# Designing a minibinder for a Paenibacillus GNAT acetyltransferase

Covering a protein surface strips water from it, which favors nonpolar side chains but leaves polar ones in need of new partners. This site on a GNAT family N-acetyltransferase from Paenibacillus has both: acidic residues lie beside valines, along strands bordered by loops and helices. The structures and binding effects described here are all computed, and none has been measured.

Target sequence: MQIQNENGRFFVANDGKDLAEITYSLDKEAGELVIDHTRVSEELRGQGTGQELVRAVVDKARNENLKIVPVCSYAAHQFEKHPEYKDVLSGNTGGRA

Starting binder: GPLTDAERERRRAVAYIVSRARRLRRRVGLPESPRFERALRRFRDALLRIPPRDEAGFLRAADDFRRDAGGLISPEALERIVALALRILRHIQ

Computed backbone of the complex, before any changes:
Amino acid sequence: MQIQNENGRFFVANDGKDLAEITYSLDKEAGELVIDHTRVSEELRGQGTGQELVRAVVDKARNENLKIVPVCSYAAHQFEKHPEYKDVLSGNTGGRA
Amino acid sequence: GPLTDAERERRRAVAYIVSRARRLRRRVGLPESPRFERALRRFRDALLRIPPRDEAGFLRAADDFRRDAGGLISPEALERIVALALRILRHIQ
């Protein structure tokens, strides 16, 4: 199952239907990717697809020297669970010091 | 009871908007301003009170912020803050 990237999102599709996605906005002046939504269809539940989508945004941030602001709850939880993502975690994350 | 996920997301979004507004002002070289900070806090509080998808409420909050922050930041930077707020809040609703 291949993760694809276009215009502010990474997604998984089959036969033209989006089965999972993570959306973000690039604040280019701030050098920040704001993750605002993560969705995984029932068909893909339990397969780690959401974790792979967050990892894809993390890889993008690393490759482009950006920081991530995880606004959506799924992404925020993933950053809490994965200390290895701290290198790209923005200091300006939703109400955190 | 405890905050819902949607409420937590909104709080994170509004905190980012406020943080970004401060950084925009600093980036253009303006000194710290207690009046600007009060304007931002009023804007933050208004954004937290507005029901989801209430565009009229957002527009009133933006107009209040324009009045409160007028003369404390350039009109261009002010409109960038308002546009950022609208973009992020639309995306999480």

The binder meets the target mainly through helices 1 and 4. Each step mutates the current lead, the best design so far, and is compared with it.

## Helix 1 along the target surface

The first step, E9D in helix 1, gives a better predicted binder and becomes the current lead. Both glutamate and aspartate rest against target C72 and S73 and hydrogen bond to the serine's backbone and side chain. With the partners unchanged, the shorter acid may make the same bonds at a lower cost in flexibility.

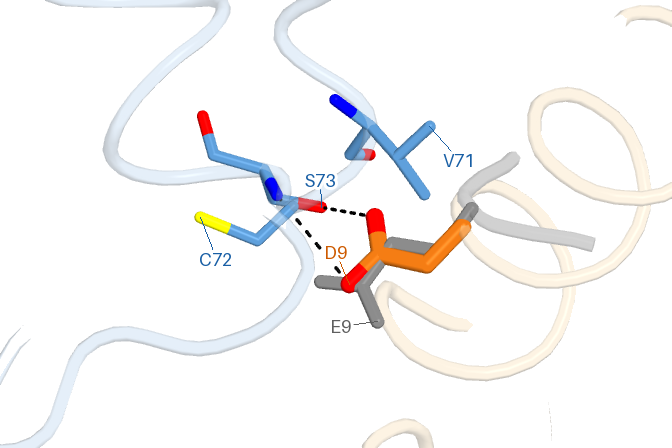
E9D near target V71, C72 and S73, with the old side chain gray, the new one orange and target residues blue. The close-ups each come from a single predicted structure, whose polar contacts are dashed; a bond that most other predictions lack is treated as absent in the text.

With Y16F, also in helix 1, predicted affinity falls sharply. The tyrosine lies against target E32, V34 and V69 and hydrogen bonds to D27 and E32. Phenylalanine keeps V34 and V69 and reaches V71, but cannot form those bonds. Binder R20 gains a salt bridge to target E32, while binder R20, R23 and I88 lose packing. The hydroxyl probably lets the ring sit beside acids without leaving them unpaired.

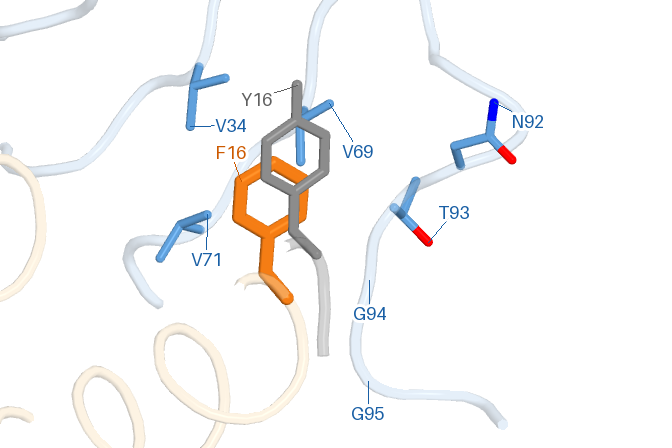
Y16F among target V34, V69, V71 and residues N92 to G95.

The combination of A15S and R23L is expected to be a weaker binder. Binder A15 touches target G94, and binder R23 forms a salt bridge with target E32 while leaning on N92. Neither replacement holds a steady contact. Losing the charge pair is a plausible cause, though the mutations are not tested separately.

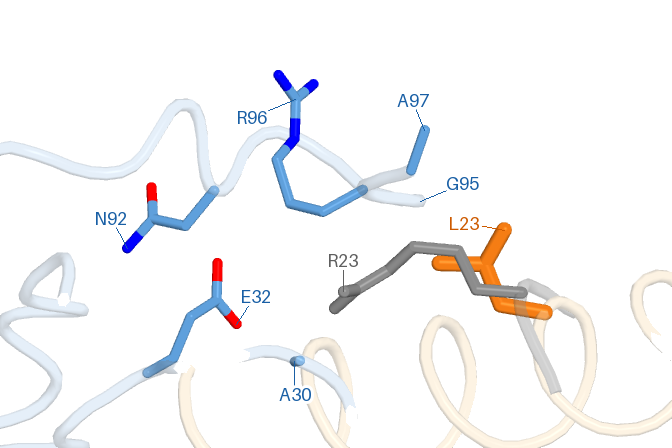
R23L with target A30, E32, N92, G95, R96 and A97.

R27M leaves predicted affinity about the same, and the current lead stays. Methionine gives up the arginine's packing and salt bridge with target E29, while binder R12 gains a hydrogen bond to target S73. The salt bridge seems dispensable here, perhaps because binder R20 can also pair with E29.

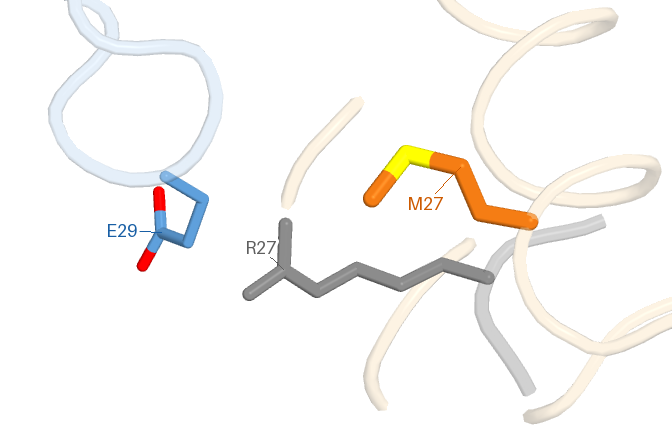
R27M beside target E29.

## Helix 4 and the start of helix 1

R87F, in helix 4, comes out behind in the prediction. The arginine only grazes target S25 and L26, and phenylalanine finds no lasting contact, although the bond from binder R12 to target S73 appears again. A flexible polar side chain may suit this strand edge better than a ring with nothing to cover.

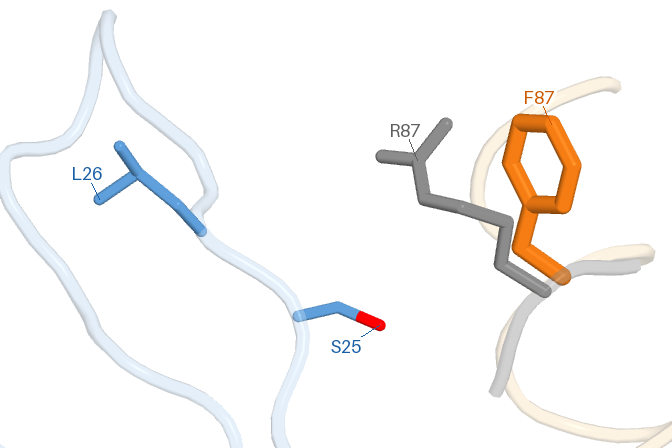
R87F near target S25 and L26.

Predicted affinity rises with D5E and H91N together, and both pass into the current lead. In helix 1, binder E5 rests on target S73 as the aspartate did, while binder D9 stops packing there. In helix 4, N91 keeps the histidine's hydrogen bond and packing with target D36 and adds contact with T23. The compact amide may fit the strands better, but either mutation could account for the gain.

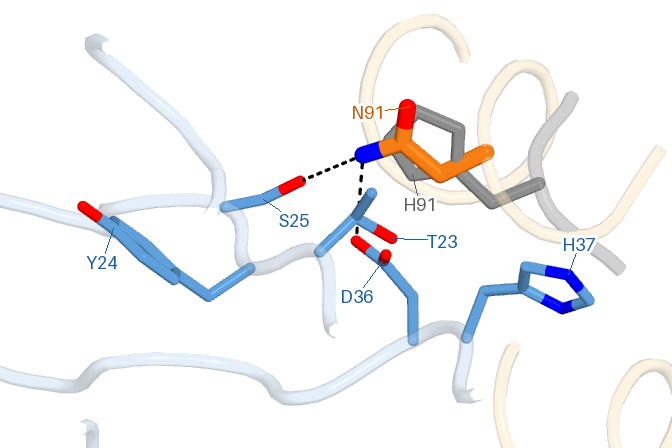
H91N with target T23, Y24, S25, D36 and H37.

Pairing D9F with I92H makes a much poorer predicted binder. Phenylalanine lies against target V71 and C72 but cannot replace the aspartate's hydrogen bonds to S73. In helix 4, histidine trades the isoleucine's packing on target D36 for a glancing contact with H37, and binder N91 loses its bond to D36. Polar contacts thus weaken at separate sites, and neither mutation can be singled out.

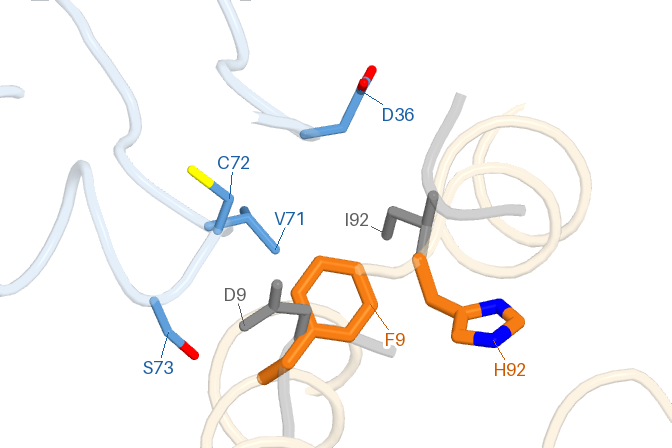
D9F and I92H with target D36, V71, C72 and S73.

Restoring glutamate with D9E comes out behind in the prediction. It keeps the bonds to target S73, and binder E5 and R12 add their own, but in helix 4, L84 loses contact with target D27 and N91 with target T23. Aspartate is now favored in both backgrounds, possibly because the longer acid seats the binder slightly differently.

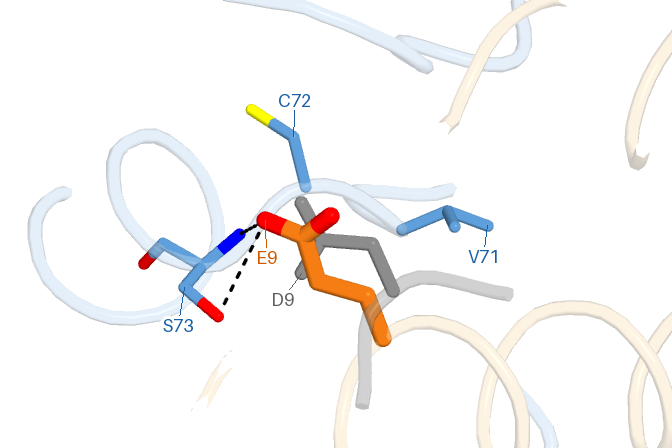
D9E near target V71, C72 and S73.

## The middle of helix 1

A15E makes no appreciable difference to predicted affinity and is not kept. The alanine only brushes target G94, and glutamate has no steady partner. This position probably has enough access to water to tolerate a charge.

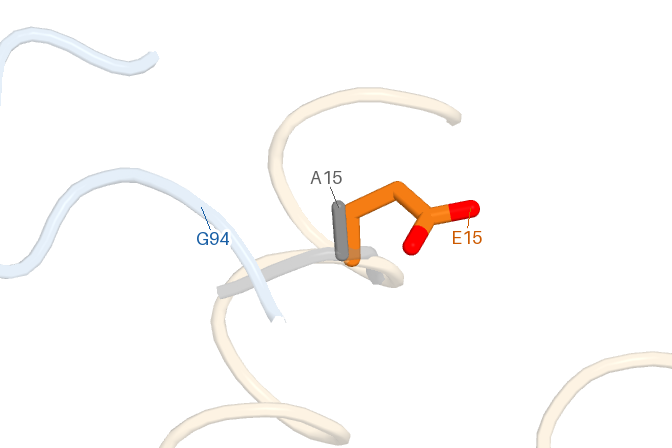
A15E near target G94.

A13V is expected to be a far weaker binder. Valine turns the alanine's faint contact with target V71 into packing, and binder R12 gains a bond to target S73, so the contacts do not explain the loss. A side chain branched next to the backbone may crowd this spot, and valine also favors helices less than alanine does.

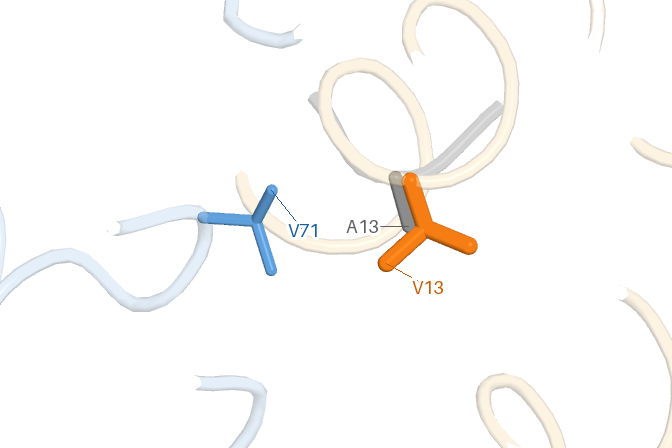
A13V beside target V71.

## Around the target's acidic turn

R80Y, in helix 4, comes out far ahead in the prediction and joins the current lead. Going into this step, the arginine simply rests on target E29. Tyrosine keeps that contact and hydrogen bonds to D27 and to the backbone of K28 and E29. Binder Y16 now also packs against target D27, and binder L24 against E29. A rigid ring with a hydroxyl appears to fit this turn closely and help its neighbors settle.

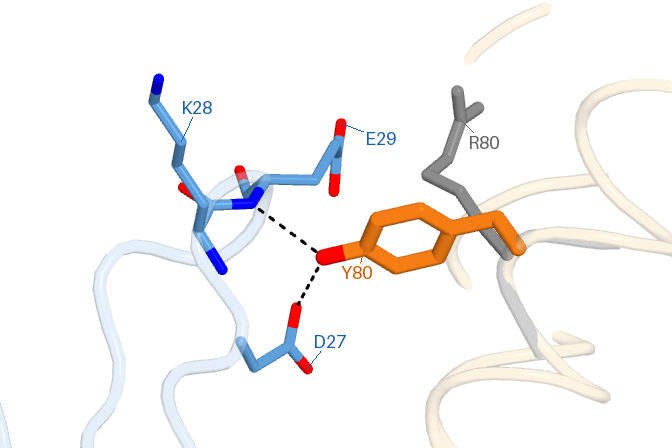
R80Y with target D27, K28 and E29.

Repeated on this background, A13V again gives a poorer predicted binder, by a smaller margin. Valine contacts target D36 as well as V71, and binder N91 bonds to the backbone of target Y24, but binder A15 leaves target G94. Crowding or a less stable helix would fit both results.

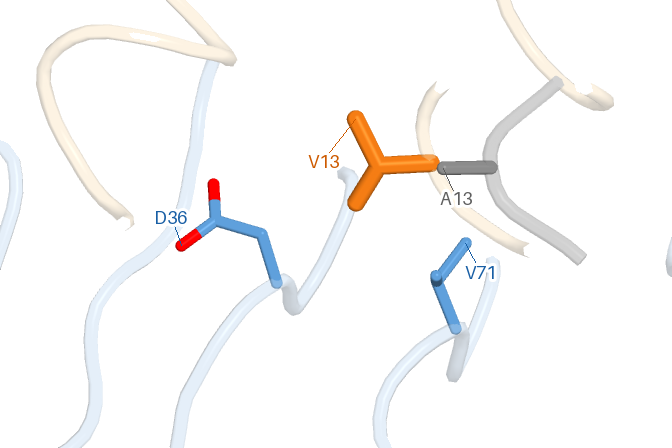
A13V with target D36 and V71.

Predicted affinity falls with L24Y in helix 1. The leucine sits against target E29, whereas tyrosine scarcely reaches it, and binder Y16 loses its packing on target D27. The larger ring may disturb the fit around the turn.

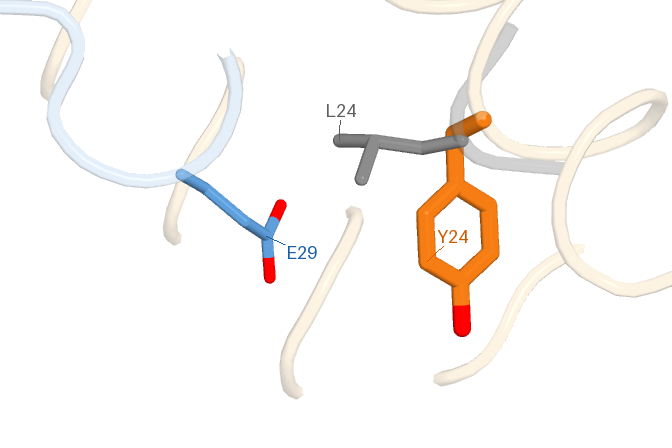
L24Y beside target E29.

R27Q is also expected to be a weaker binder. Glutamine loses the salt bridge to target E29, binder R20 and L24 lose contacts with that same residue, and binder Y16 stops packing on target D27. Since methionine was tolerated earlier, the missing charge alone is an incomplete explanation. The arginine may matter more with binder Y80 present, or glutamine may support its neighbors less well than methionine.

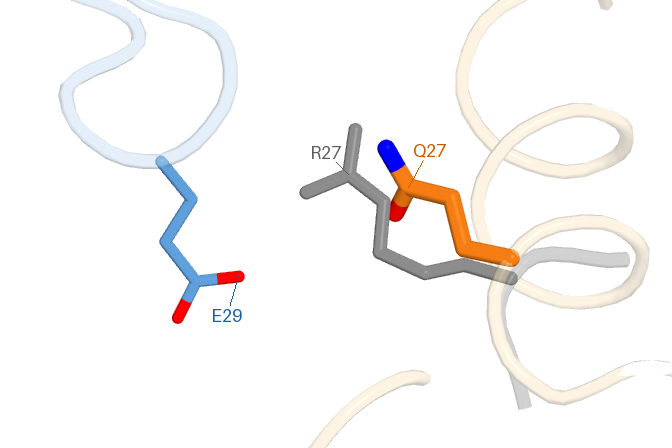
R27Q beside target E29.

## The strand face and its borders

L84F with I88R, both in helix 4, falls far behind in the prediction. In the current lead, binder L84 lies on target D27 and binder I88 on target V34. The variant yields no reliable bound structure, so its contacts are unknown. Added bulk or a charge against the valine could each be responsible.

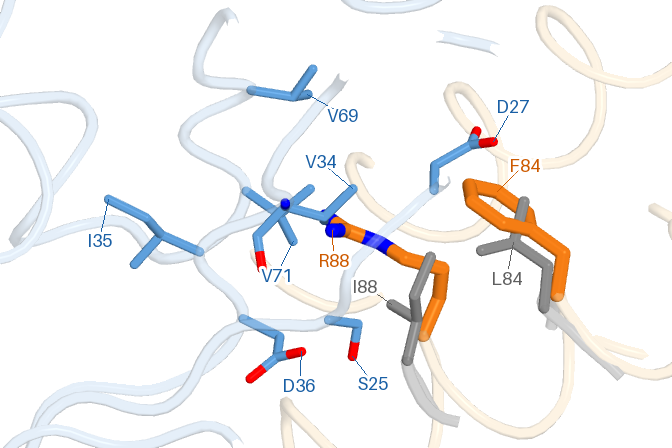
L84F and I88R laid onto the earlier design's pose, with target S25, D27, V34, I35, D36, V69 and V71.

With R11K in helix 1, predicted affinity is essentially unchanged, and arginine stays. It makes only a marginal contact with target A97, and lysine makes no steady one, suggesting that this position contributes little.

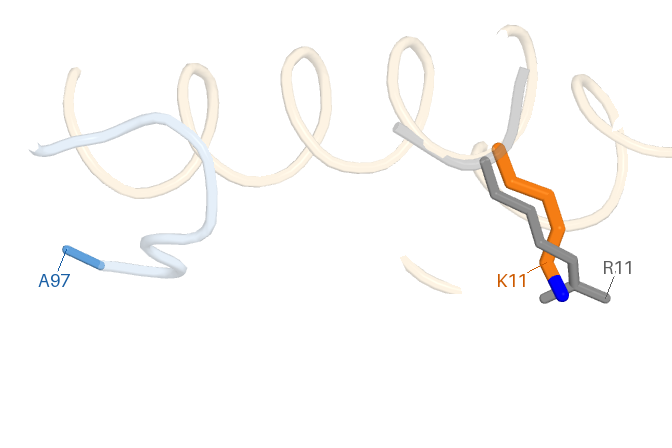
R11K near target A97.

Y16R makes a far poorer predicted binder. It removes the ring that covers target V34 and V69 and the hydroxyl that bonds to D27 and E32, and the variant cannot be placed on the target with confidence. Arginine could in principle pair with the acids, but probably covers the valines poorly. Taken with Y16F, this suggests that both parts of tyrosine matter.

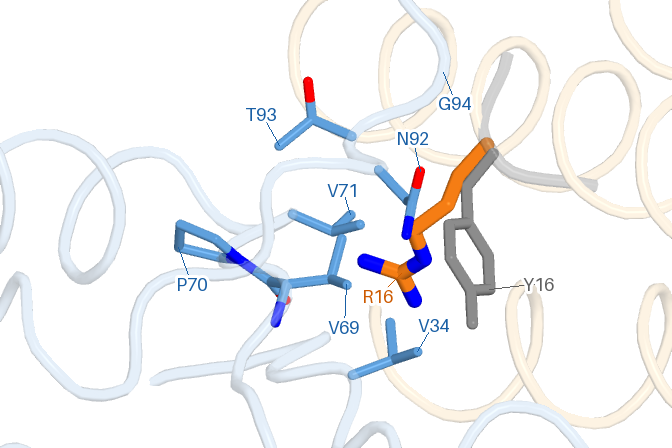
Y16R laid onto the earlier design's pose, with target V34, V69, P70, V71, N92, T93 and G94.

Predicted affinity drops steeply when Y80N and N91R are combined. Binder N80 loses the tyrosine's contacts with the turn, and binder Y16 and L24 lose the packing that arrived with it. Binder R91 replaces the asparagine's hydrogen bond to target D36 with a salt bridge, packs on T23, and bonds to S25 and the Y24 backbone. Losing the tyrosine is the likelier cause, but the arginine's own effect is unresolved.

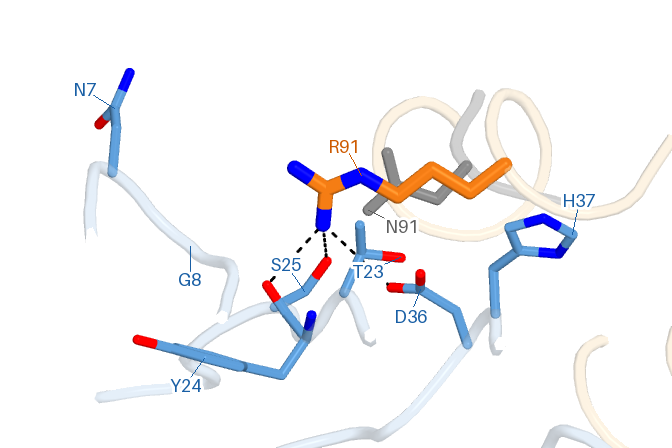
N91R with target N7, G8, T23, Y24, S25, D36 and H37.

I88L is expected to be a much weaker binder. Leucine still packs on target V34 and also reaches D36, so no lost contact explains the result. Moving the branch point may spoil a close fit or bring nonpolar atoms too near the acid.

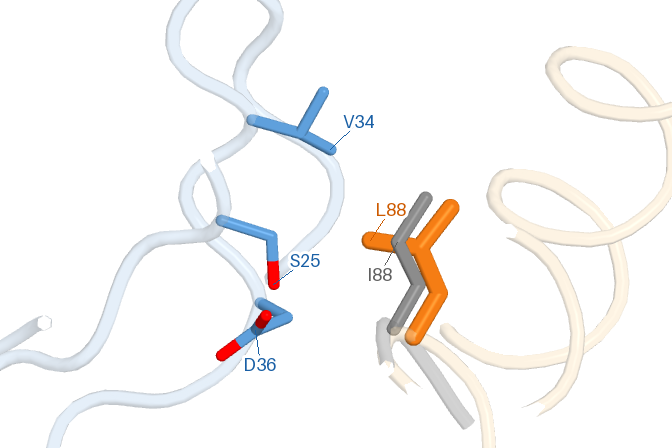
I88L with target S25, V34 and D36.

## What the target favors

The best design overall carries D5E, E9D, R80Y and H91N. It is a far better predicted binder than the start, and its interface is modelled with confidence.

Final binder: GPLTEAERDRRRAVAYIVSRARRLRRRVGLPESPRFERALRRFRDALLRIPPRDEAGFLRAADDFRRDAGGLISPEALEYIVALALRILRNIQ

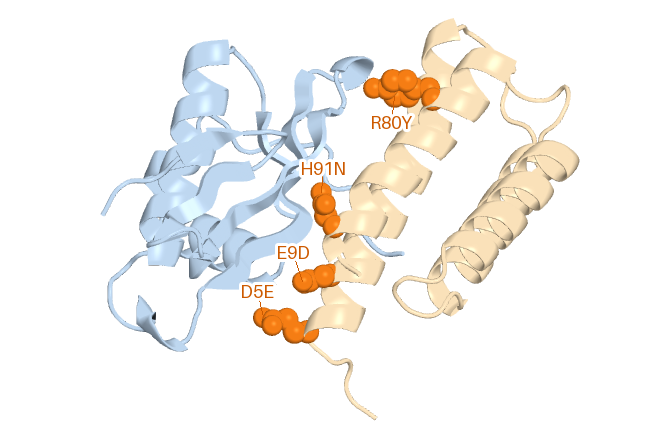
The final complex, with the target pale blue, the binder pale orange and side chains that differ from the start as orange spheres.

The predictions favor tyrosine at binder positions 16 and 80. Y16 covers target V34 and V69 while bonding to D27 and E32, and Y80 engages the turn from target D27 to E29. Toward the ends of the interface, they favor a short acid at binder position 9 for target S73, and N91 at target D36, though the latter's benefit is seen only together with E5.

Close packing appears to call for alanine at binder position 13, leucine at 24 and isoleucine at 88. Binder R20, R23 and R27 complement target E29 and E32 and are best retained, as are L84 and R87, with less certainty where the evidence comes only from contacts or paired mutations. Positions 11 and 15 show some tolerance. The predictions argue against removing either tyrosine's ring or the Y16 hydroxyl, enlarging or reshaping the closely packed residues, and assuming that an added contact means a better fit.